The target was an Rrf2 family transcriptional regulator from an Alphaproteobacteria bacterium.

Target sequence: MGFLPDRVVLAMKAAFYIAYNGRQDRPVTSAEIVEHFDLKERALEPVLQRLSNEGIIVSIKGPKGGYFVDDPVNTTLKDIVGCFFESATDKTDFPDAFDRILISRVEDGFEKWQDILSATSLQYLCNEARKSHIPTIESPPPLDFVV

Starting minibinder sequence: GKEEKRRRAEELLESAKRRVREKAGGKEDEETQLRIDMLEIMFSMFKFLLSELENEDGQDLLFRAYALIINRLAA

Predicted complex (target, then binder):
Amino acid sequence: MGFLPDRVVLAMKAAFYIAYNGRQDRPVTSAEIVEHFDLKERALEPVLQRLSNEGIIVSIKGPKGGYFVDDPVNTTLKDIVGCFFESATDKTDFPDAFDRILISRVEDGFEKWQDILSATSLQYLCNEARKSHIPTIESPPPLDFVV
Amino acid sequence: GKEEKRRRAEELLESAKRRVREKAGGKEDEETQLRIDMLEIMFSMFKFLLSELENEDGQDLLFRAYALIINRLAA
Repeated sequence: MGFLPDRVVLAMKAAFYIAYNGRQDRPVTSAEIVEHFDLKERALEPVLQRLSNEGIIVSIKGPKGGYFVDDPVNTTLKDIVGCFFESATDKTDFPDAFDRILISRVEDGFEKWQDILSATSLQYLCNEARKSHIPTIESPPPLDFVV
Repeated sequence: GKEEKRRRAEELLESAKRRVREKAGGKEDEETQLRIDMLEIMFSMFKFLLSELENEDGQDLLFRAYALIINRLAA
């Protein structure tokens, strides 16, 4: 597919999994994420560290530690992309006034792109998962009804 | 057309990624990877904006601005 960078997609998947399965009193461990997505731990660790540093997920230290999302209603896909992207268009970096005008028009378009991502919160994704009956790691799957 | 501009933009992206990796001396550390991520996100935004434009002059302006930004980010 390649529409978004692989590390950004991994960050979105990890944050969604943590939001859906984790609580402060029962955080999701990195081992659980690695097992669920069949990942290499060294690929996941920098992503979790970045998400934690940027406040997307909360890290709980210690042997019973792990991660949870404390504000899924206000955490969007735009916030997750923002962990891997800083605006590089400081206007002092482009001293030519004509270049600045061109860049300004493109930046307006980038804002439109970012607005699409801001429409989807982690809470929205968790609600969709519940509608699809995806079990949490604490909830057993629904029993099949046998006639 | 749009496909030609997309190809040229991808070529600029790959050149920028090579420059970032060369400046890191071939190290695959997190700082270098974040610079690569930022370049790739910029290309994703370019592809989206390009798909929204039907006017050739607008597409040319978009490409020029993208090239300026990509080269600055790789500097």

All structures and binding effects described here were computed, not measured.

## Trial 1: Positions 34 and 44

The first trial made two replacements in the binder's second helix: L to M at position 34 and S to P at position 44. L34 had rested against the target's R50 and F84, and S44 had hydrogen-bonded to the backbone of target F3.

The predicted consequence was greatly weakened binding, so the starting design remained the parent, the best design so far and the basis for the next trial. The variant had no reliable placement on the target. Proline disrupts helices and lacks serine's hydroxyl, making it the likelier culprit, though neither replacement was tested alone.

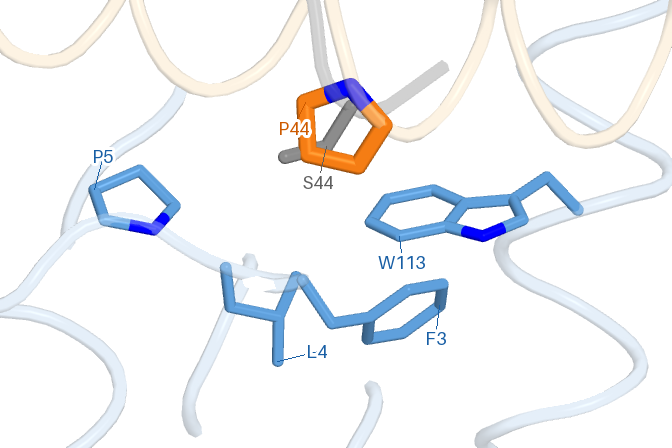
S to P at position 44 near target F3, L4 and P5, with the old side chain gray, the new one orange and target residues blue. These views use one predicted model apiece and draw its polar contacts as dashes; the text follows the consensus of the predictions, so the two can differ.

## Trial 2: Position 37

Next came D to E at position 37, also in helix 2. D37 had formed a salt bridge with target R7 and touched target F84. Following this replacement, the modelled complex was far less stable than the parent's, and its arrangement was uncertain. Glutamate keeps the charge but adds a carbon, which suggests that reach mattered here.

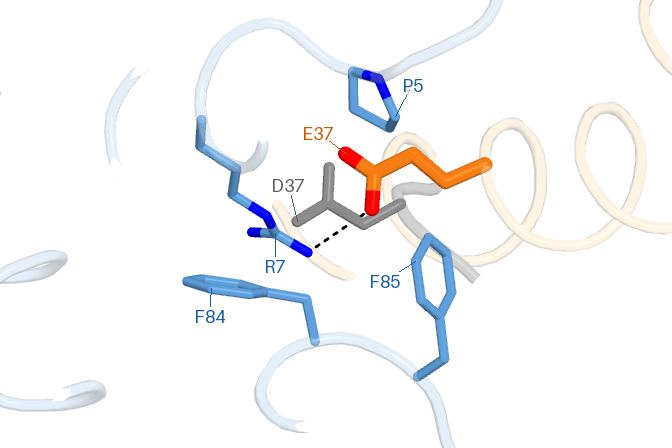
D to E at position 37 near target P5, R7 and F84.

## Trial 3: Position 30

E to K at position 30 reversed the charge of a helix 2 residue that had also paired with target R7. The variant's predicted affinity decreased sharply, and its contacts could not be established. A plausible reason is that lysine turned an attraction to the arginine into repulsion.

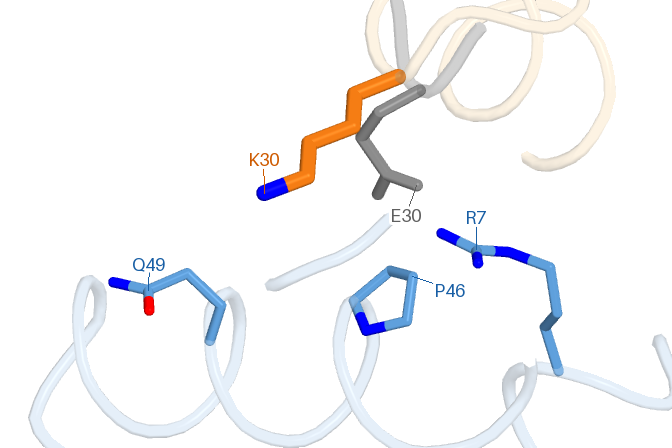
E to K at position 30, overlaid on the parent's pose, near target R7, P46 and Q49.

## Trial 4: Position 30 again

E to L at position 30 swapped the same partner of target R7 for an uncharged side chain. This variant probably bound far worse than the parent, according to the prediction, and again had no dependable pose. Repulsion could not explain leucine's result, so losing the salt bridge was the simplest explanation covering both variants.

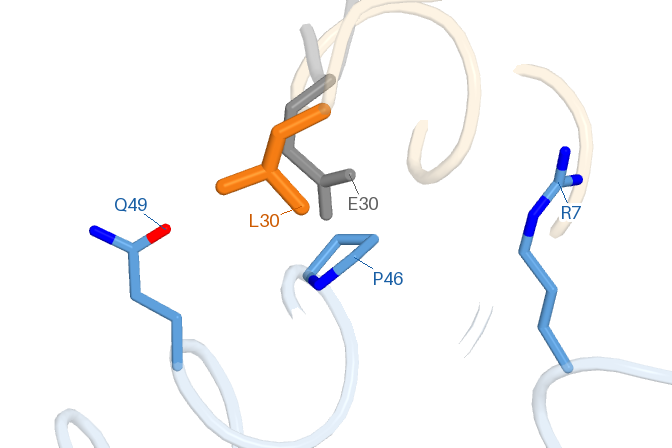
E to L at position 30 near target R7, P46 and Q49.

## Trial 5: Positions 34 and 38

This trial combined L to D at position 34 with M to L at position 38, both in helix 2. L34 had touched target R50 and F84, and M38 had lain against target F85 and E86. The computed consequence was much weaker binding, with no trustworthy interface to inspect. Placing a charge against a phenylalanine may have been costly, but the two effects could not be separated.

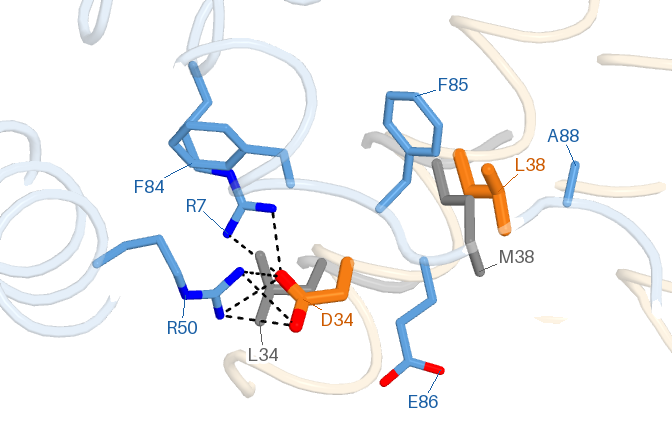
L to D at position 34 and M to L at position 38 near target R50, F84, F85 and E86.

## Trial 6: Positions 38 and 61

M to V at position 38 came with L to I at position 61, in helix 3. M38 had contacted target F85 and E86, and L61 had contacted target L102. Following these replacements, the complex was predicted to be less stable. I61 still met L102, while V38 kept F85 but lost E86. That loss may have mattered, as may the early branching of both new side chains, which tends to suit helices less well.

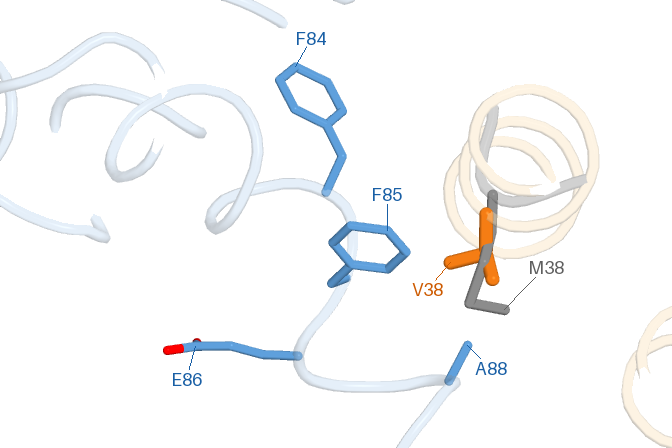
M to V at position 38 near target F85 and E86.

## Trial 7: Positions 38 and 64

M to Q at position 38 was paired with R to Y at position 64. M38 had leaned on target F85 and E86, while R64, in helix 3, had made no lasting contact. The variant's predicted affinity increased, and it became the parent.

Y64 hydrogen-bonded to target D99 and lay against both D99 and L102. Q38 kept touching F85, and binder A65 shifted from target L102 to I103. Tyrosine's ring and hydroxyl seemed well matched to a leucine beside an aspartate, although the gain could only be credited to the pair of replacements.

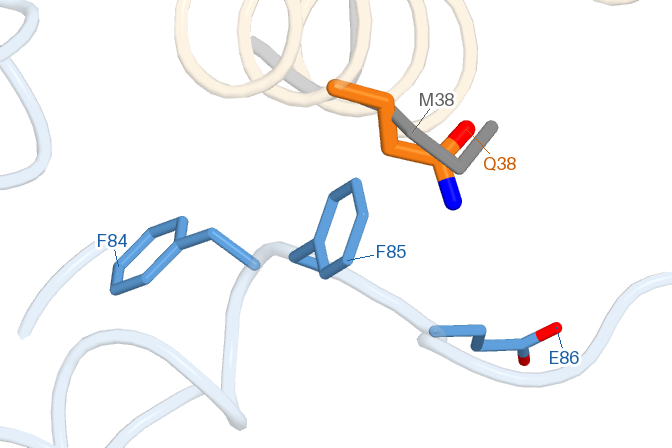
M to Q at position 38 near target F84, F85 and E86.

## Trial 8: Position 42

M to Y at position 42 changed a helix 2 residue that had sat against target F85 and F110. By the prediction, the variant probably bound better, and it became the parent.

Y42 retained both phenylalanines as neighbors, reached target A88, and hydrogen-bonded to the A88 backbone and target E107. Binder I69 also picked up A88, and binder R72 met target T92. The ring likely preserved methionine's hydrophobic role while the hydroxyl added polar anchoring.

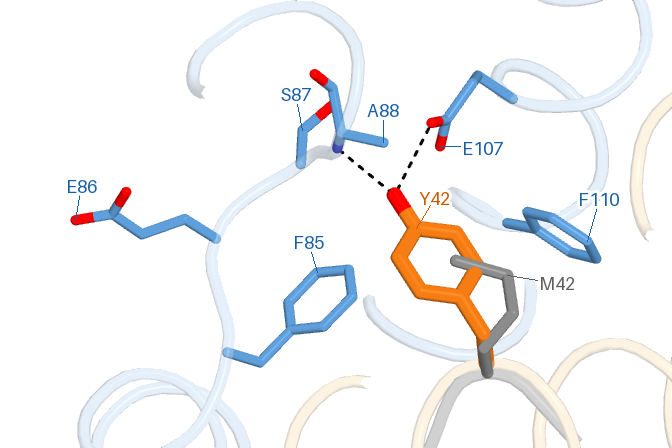
M to Y at position 42 near target F85, A88, E107 and F110.

## Trial 9: Position 73

L to A at position 73 shortened a side chain near the end of helix 3 that had touched target A88. The predicted consequence was preserved binding, and the parent was kept. A73 made no consistent contact, and binder Y42 lost its bond to target E107, but binder K47 and L62 gained contacts with target F3 and V106, respectively. The leucine appeared dispensable.

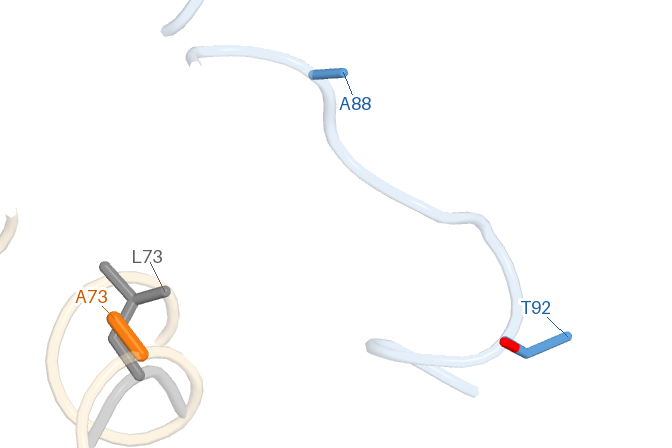
L to A at position 73 near target A88 and T92.

## Trial 10: Position 68

L to W at position 68 enlarged a helix 3 residue that had rested on target D99 and I103. Following this replacement, the modelled complex was less stable. W68 kept I103 but left D99 for target F94 and P95, while binder R72 lost F94 and binder Q38 lost target F85. The bulky ring may have won its new contacts at the expense of existing ones.

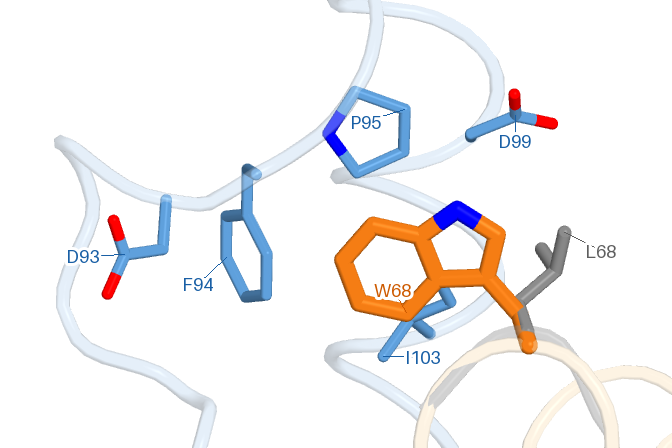
L to W at position 68 near target F94, P95, D99 and I103.

## Trial 11: Position 40

E to K at position 40 reversed a charge in helix 2, where the glutamate had touched target P5. The variant's computed affinity decreased. K40 still touched P5, although binder Q38 slipped off target F85. These contacts did not clearly explain the decline.

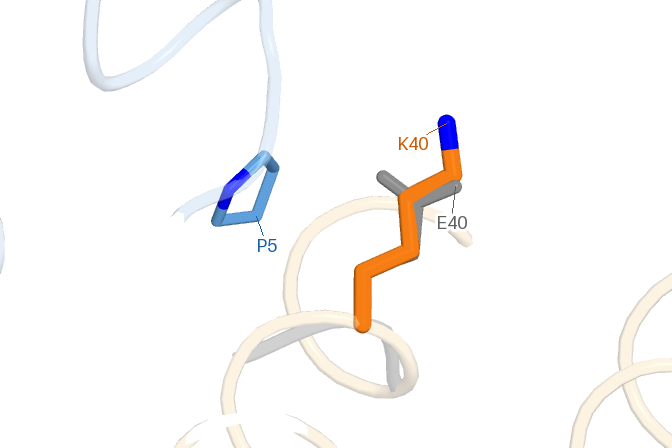
E to K at position 40 beside target P5.

## Trial 12: Position 72

R to K at position 72 exchanged one long, positive side chain for another in helix 3. R72 had contacted target T92 and F94 and hydrogen-bonded to the backbone of target D93. The variant was expected to bind about equally well, and the parent stayed. K72 reproduced those interactions, suggesting that arginine's particular head group was unnecessary.

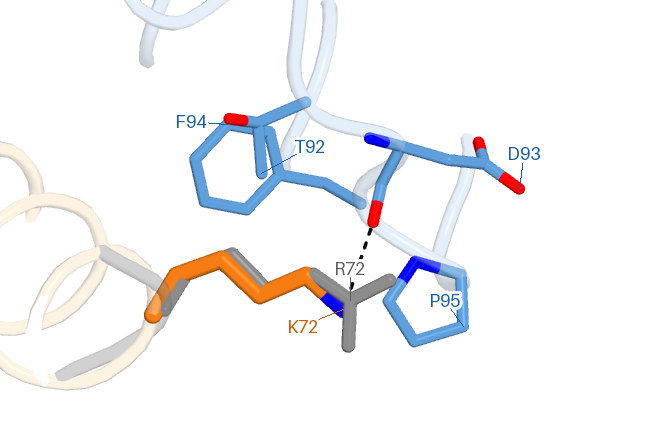
R to K at position 72 near target T92, D93 and F94.

## Trial 13: Position 61

L to V at position 61 trimmed a helix 3 residue that, in this parent, lay against target L102 and V106. The modelled consequence was essentially unchanged binding, and the replacement was not kept. V61 only grazed those residues, so close packing at this spot seemed to contribute little.

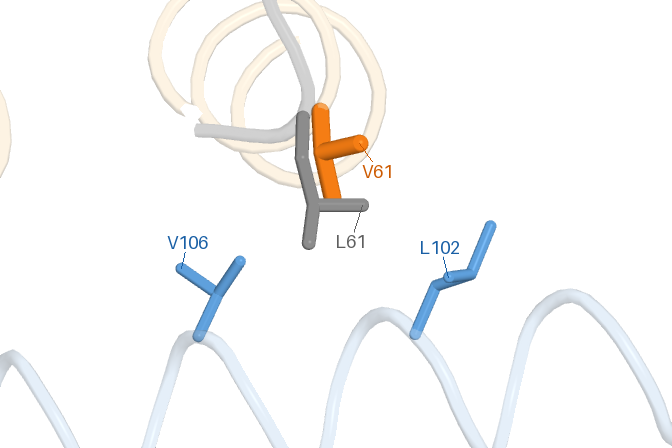
L to V at position 61 near target L102 and V106.

## Trial 14: Positions 40 and 69

E to K at position 40 returned alongside I to E at position 69. E40 had touched target P5, and I69, in helix 3, had nestled among target A88, F94 and I103. Following these replacements, the complex was predicted to be far less stable.

K40 stayed on P5. E69 kept F94 and hydrogen-bonded to target T89, but sat near the like charge of target E107, and binder Y42 lost its hold on A88. A new salt bridge from binder R72 to target D93 evidently did not compensate. The drop exceeded that for K40 alone, suggesting that an acid suited this largely hydrophobic spot poorly.

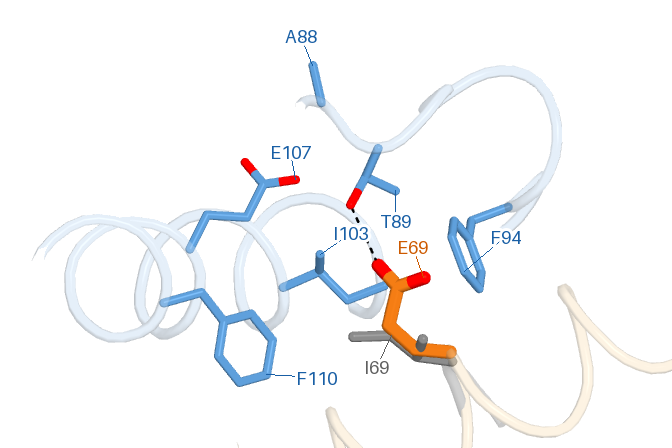
I to E at position 69 near target A88, T89, F94, I103 and E107.

## Trial 15: Position 38

Q to S at position 38 shrank a residue that had touched target F85 and, in this parent, hydrogen-bonded to the backbone of target E86. The variant's predicted affinity increased, making it the new parent.

S38 kept both interactions while its surroundings changed. Binder L34 reached E86, binder R35 formed a salt bridge with it, and binder D37 gained one with target R50. Meanwhile, the links from binder E30 to target R7 and from binder Y42 to target E107 disappeared. A smaller polar side chain may have let this stretch of helix 2 settle closer to the target.

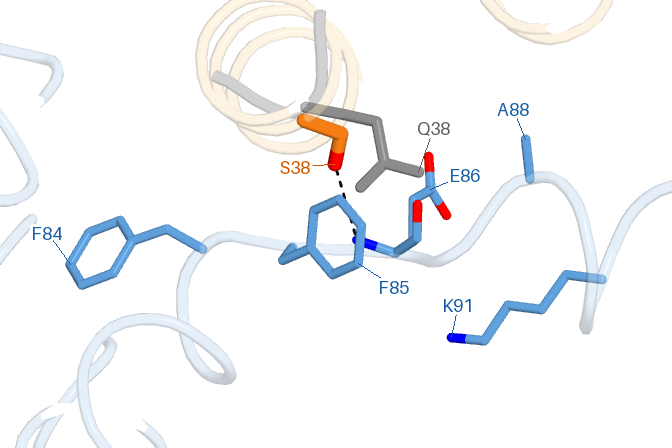
Q to S at position 38 near target F84, F85 and E86.

## Trial 16: Position 47

K to L at position 47 removed a charge from a helix 2 residue that had leaned on target F3. The prediction was that it probably bound about as well as the parent, which was retained. L47 also touched F3; elsewhere, binder F48 gained target K112 and binder R35 lost its salt bridge. Lysine's hydrocarbon stem may already have supplied what leucine offered.

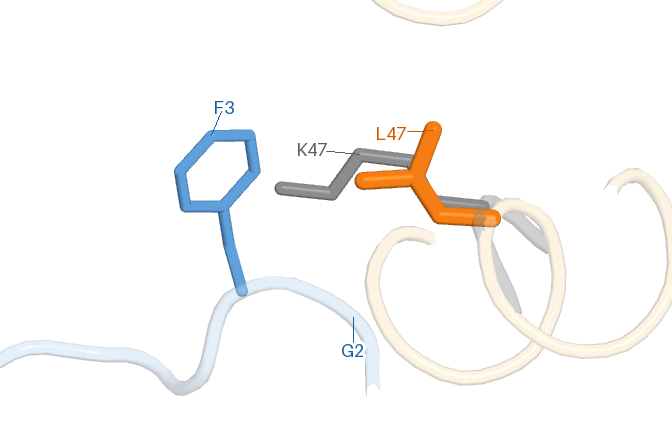
K to L at position 47 near target G2 and F3.

## Trial 17: Position 72 again

R to N at position 72 put a short, neutral side chain where arginine had met target T92, F94 and the D93 backbone. The computed consequence was preserved binding, with no change of parent. N72 touched D93 and F94 and hydrogen-bonded to the backbone of target A88 instead. This target loop seemed to accept several kinds of polar partner.

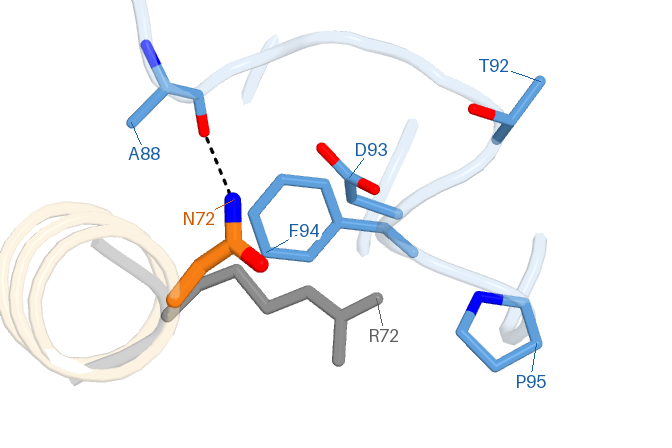
R to N at position 72 near target A88, T92, D93 and F94.

## Trial 18: Position 37 again

D to E at position 37 was repeated on the current parent, where D37 touched target F84 and formed salt bridges with target R7 and R50. Following the replacement, the modelled complex was less stable.

E37 kept R7 and F84 and reached target P5, but lost R50. Binder E30 regained R7, while binder Q33, L34 and I41 lost contact with target R7, R50 and V8, respectively. As in trial 2, the longer acid apparently fitted less well.

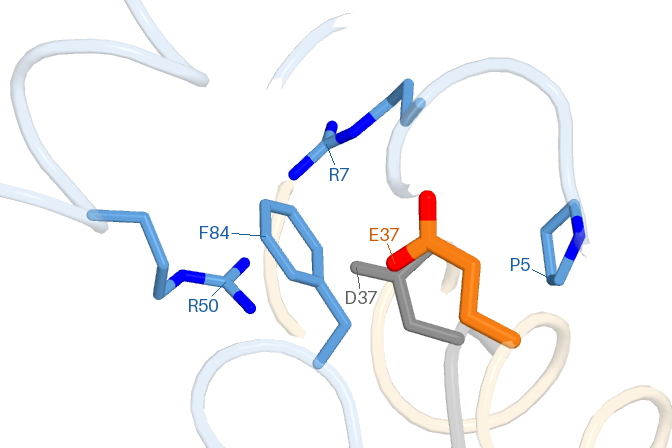
D to E at position 37 near target P5, R7, R50 and F84.

## The resulting design

The best design came from trial 15 and was predicted to bind far better than the start. It carried M to S at position 38 (by way of Q), M to Y at position 42 and R to Y at position 64.

Final sequence: GKEEKRRRAEELLESAKRRVREKAGGKEDEETQLRIDSLEIYFSMFKFLLSELENEDGQDLLFYAYALIINRLAA

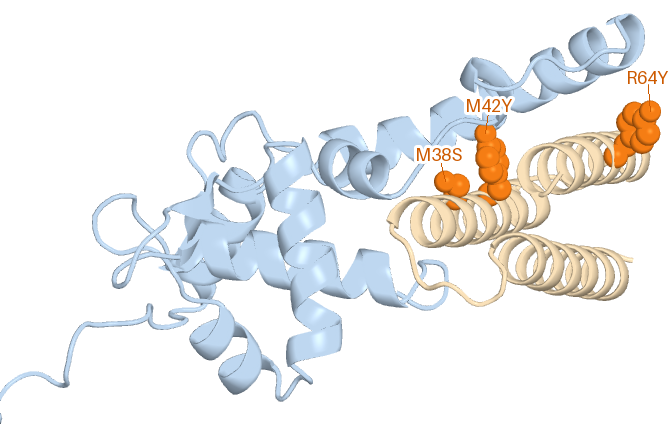
The final complex, with the target pale blue, the binder pale orange and side chains that differ from the start as orange spheres.

## What this target wanted

The predictions favored a hydrophobic face on helices 2 and 3, bordered by well-placed polar groups. Binder I41, M45, F48 and L49 covered a target patch that included F84, F85, F110 and W113, although none of those binder positions was varied. Binder A65, L68 and I69 gathered around target I103.

On the binder, the favored choices were a short acid at 37 for target R7 and R50, a small polar residue at 38 for the target E86 backbone, and tyrosine at 42 for combined packing and hydrogen bonding. Tyrosine at 64 seemed to suit target D99 and L102, but was never tested alone. Glutamate at 30 mattered in the starting design, even though its salt bridge was absent from the final one. Positions 47, 61, 72 and 73 tolerated the single replacements tried.

The predictions argued against lengthening the acid at 37, removing the one at 30, and placing lysine at 40 or tryptophan at 68. Paired replacements also cautioned, less directly, against proline at 44, valine at 38 and acids at the hydrophobic positions 34 and 69.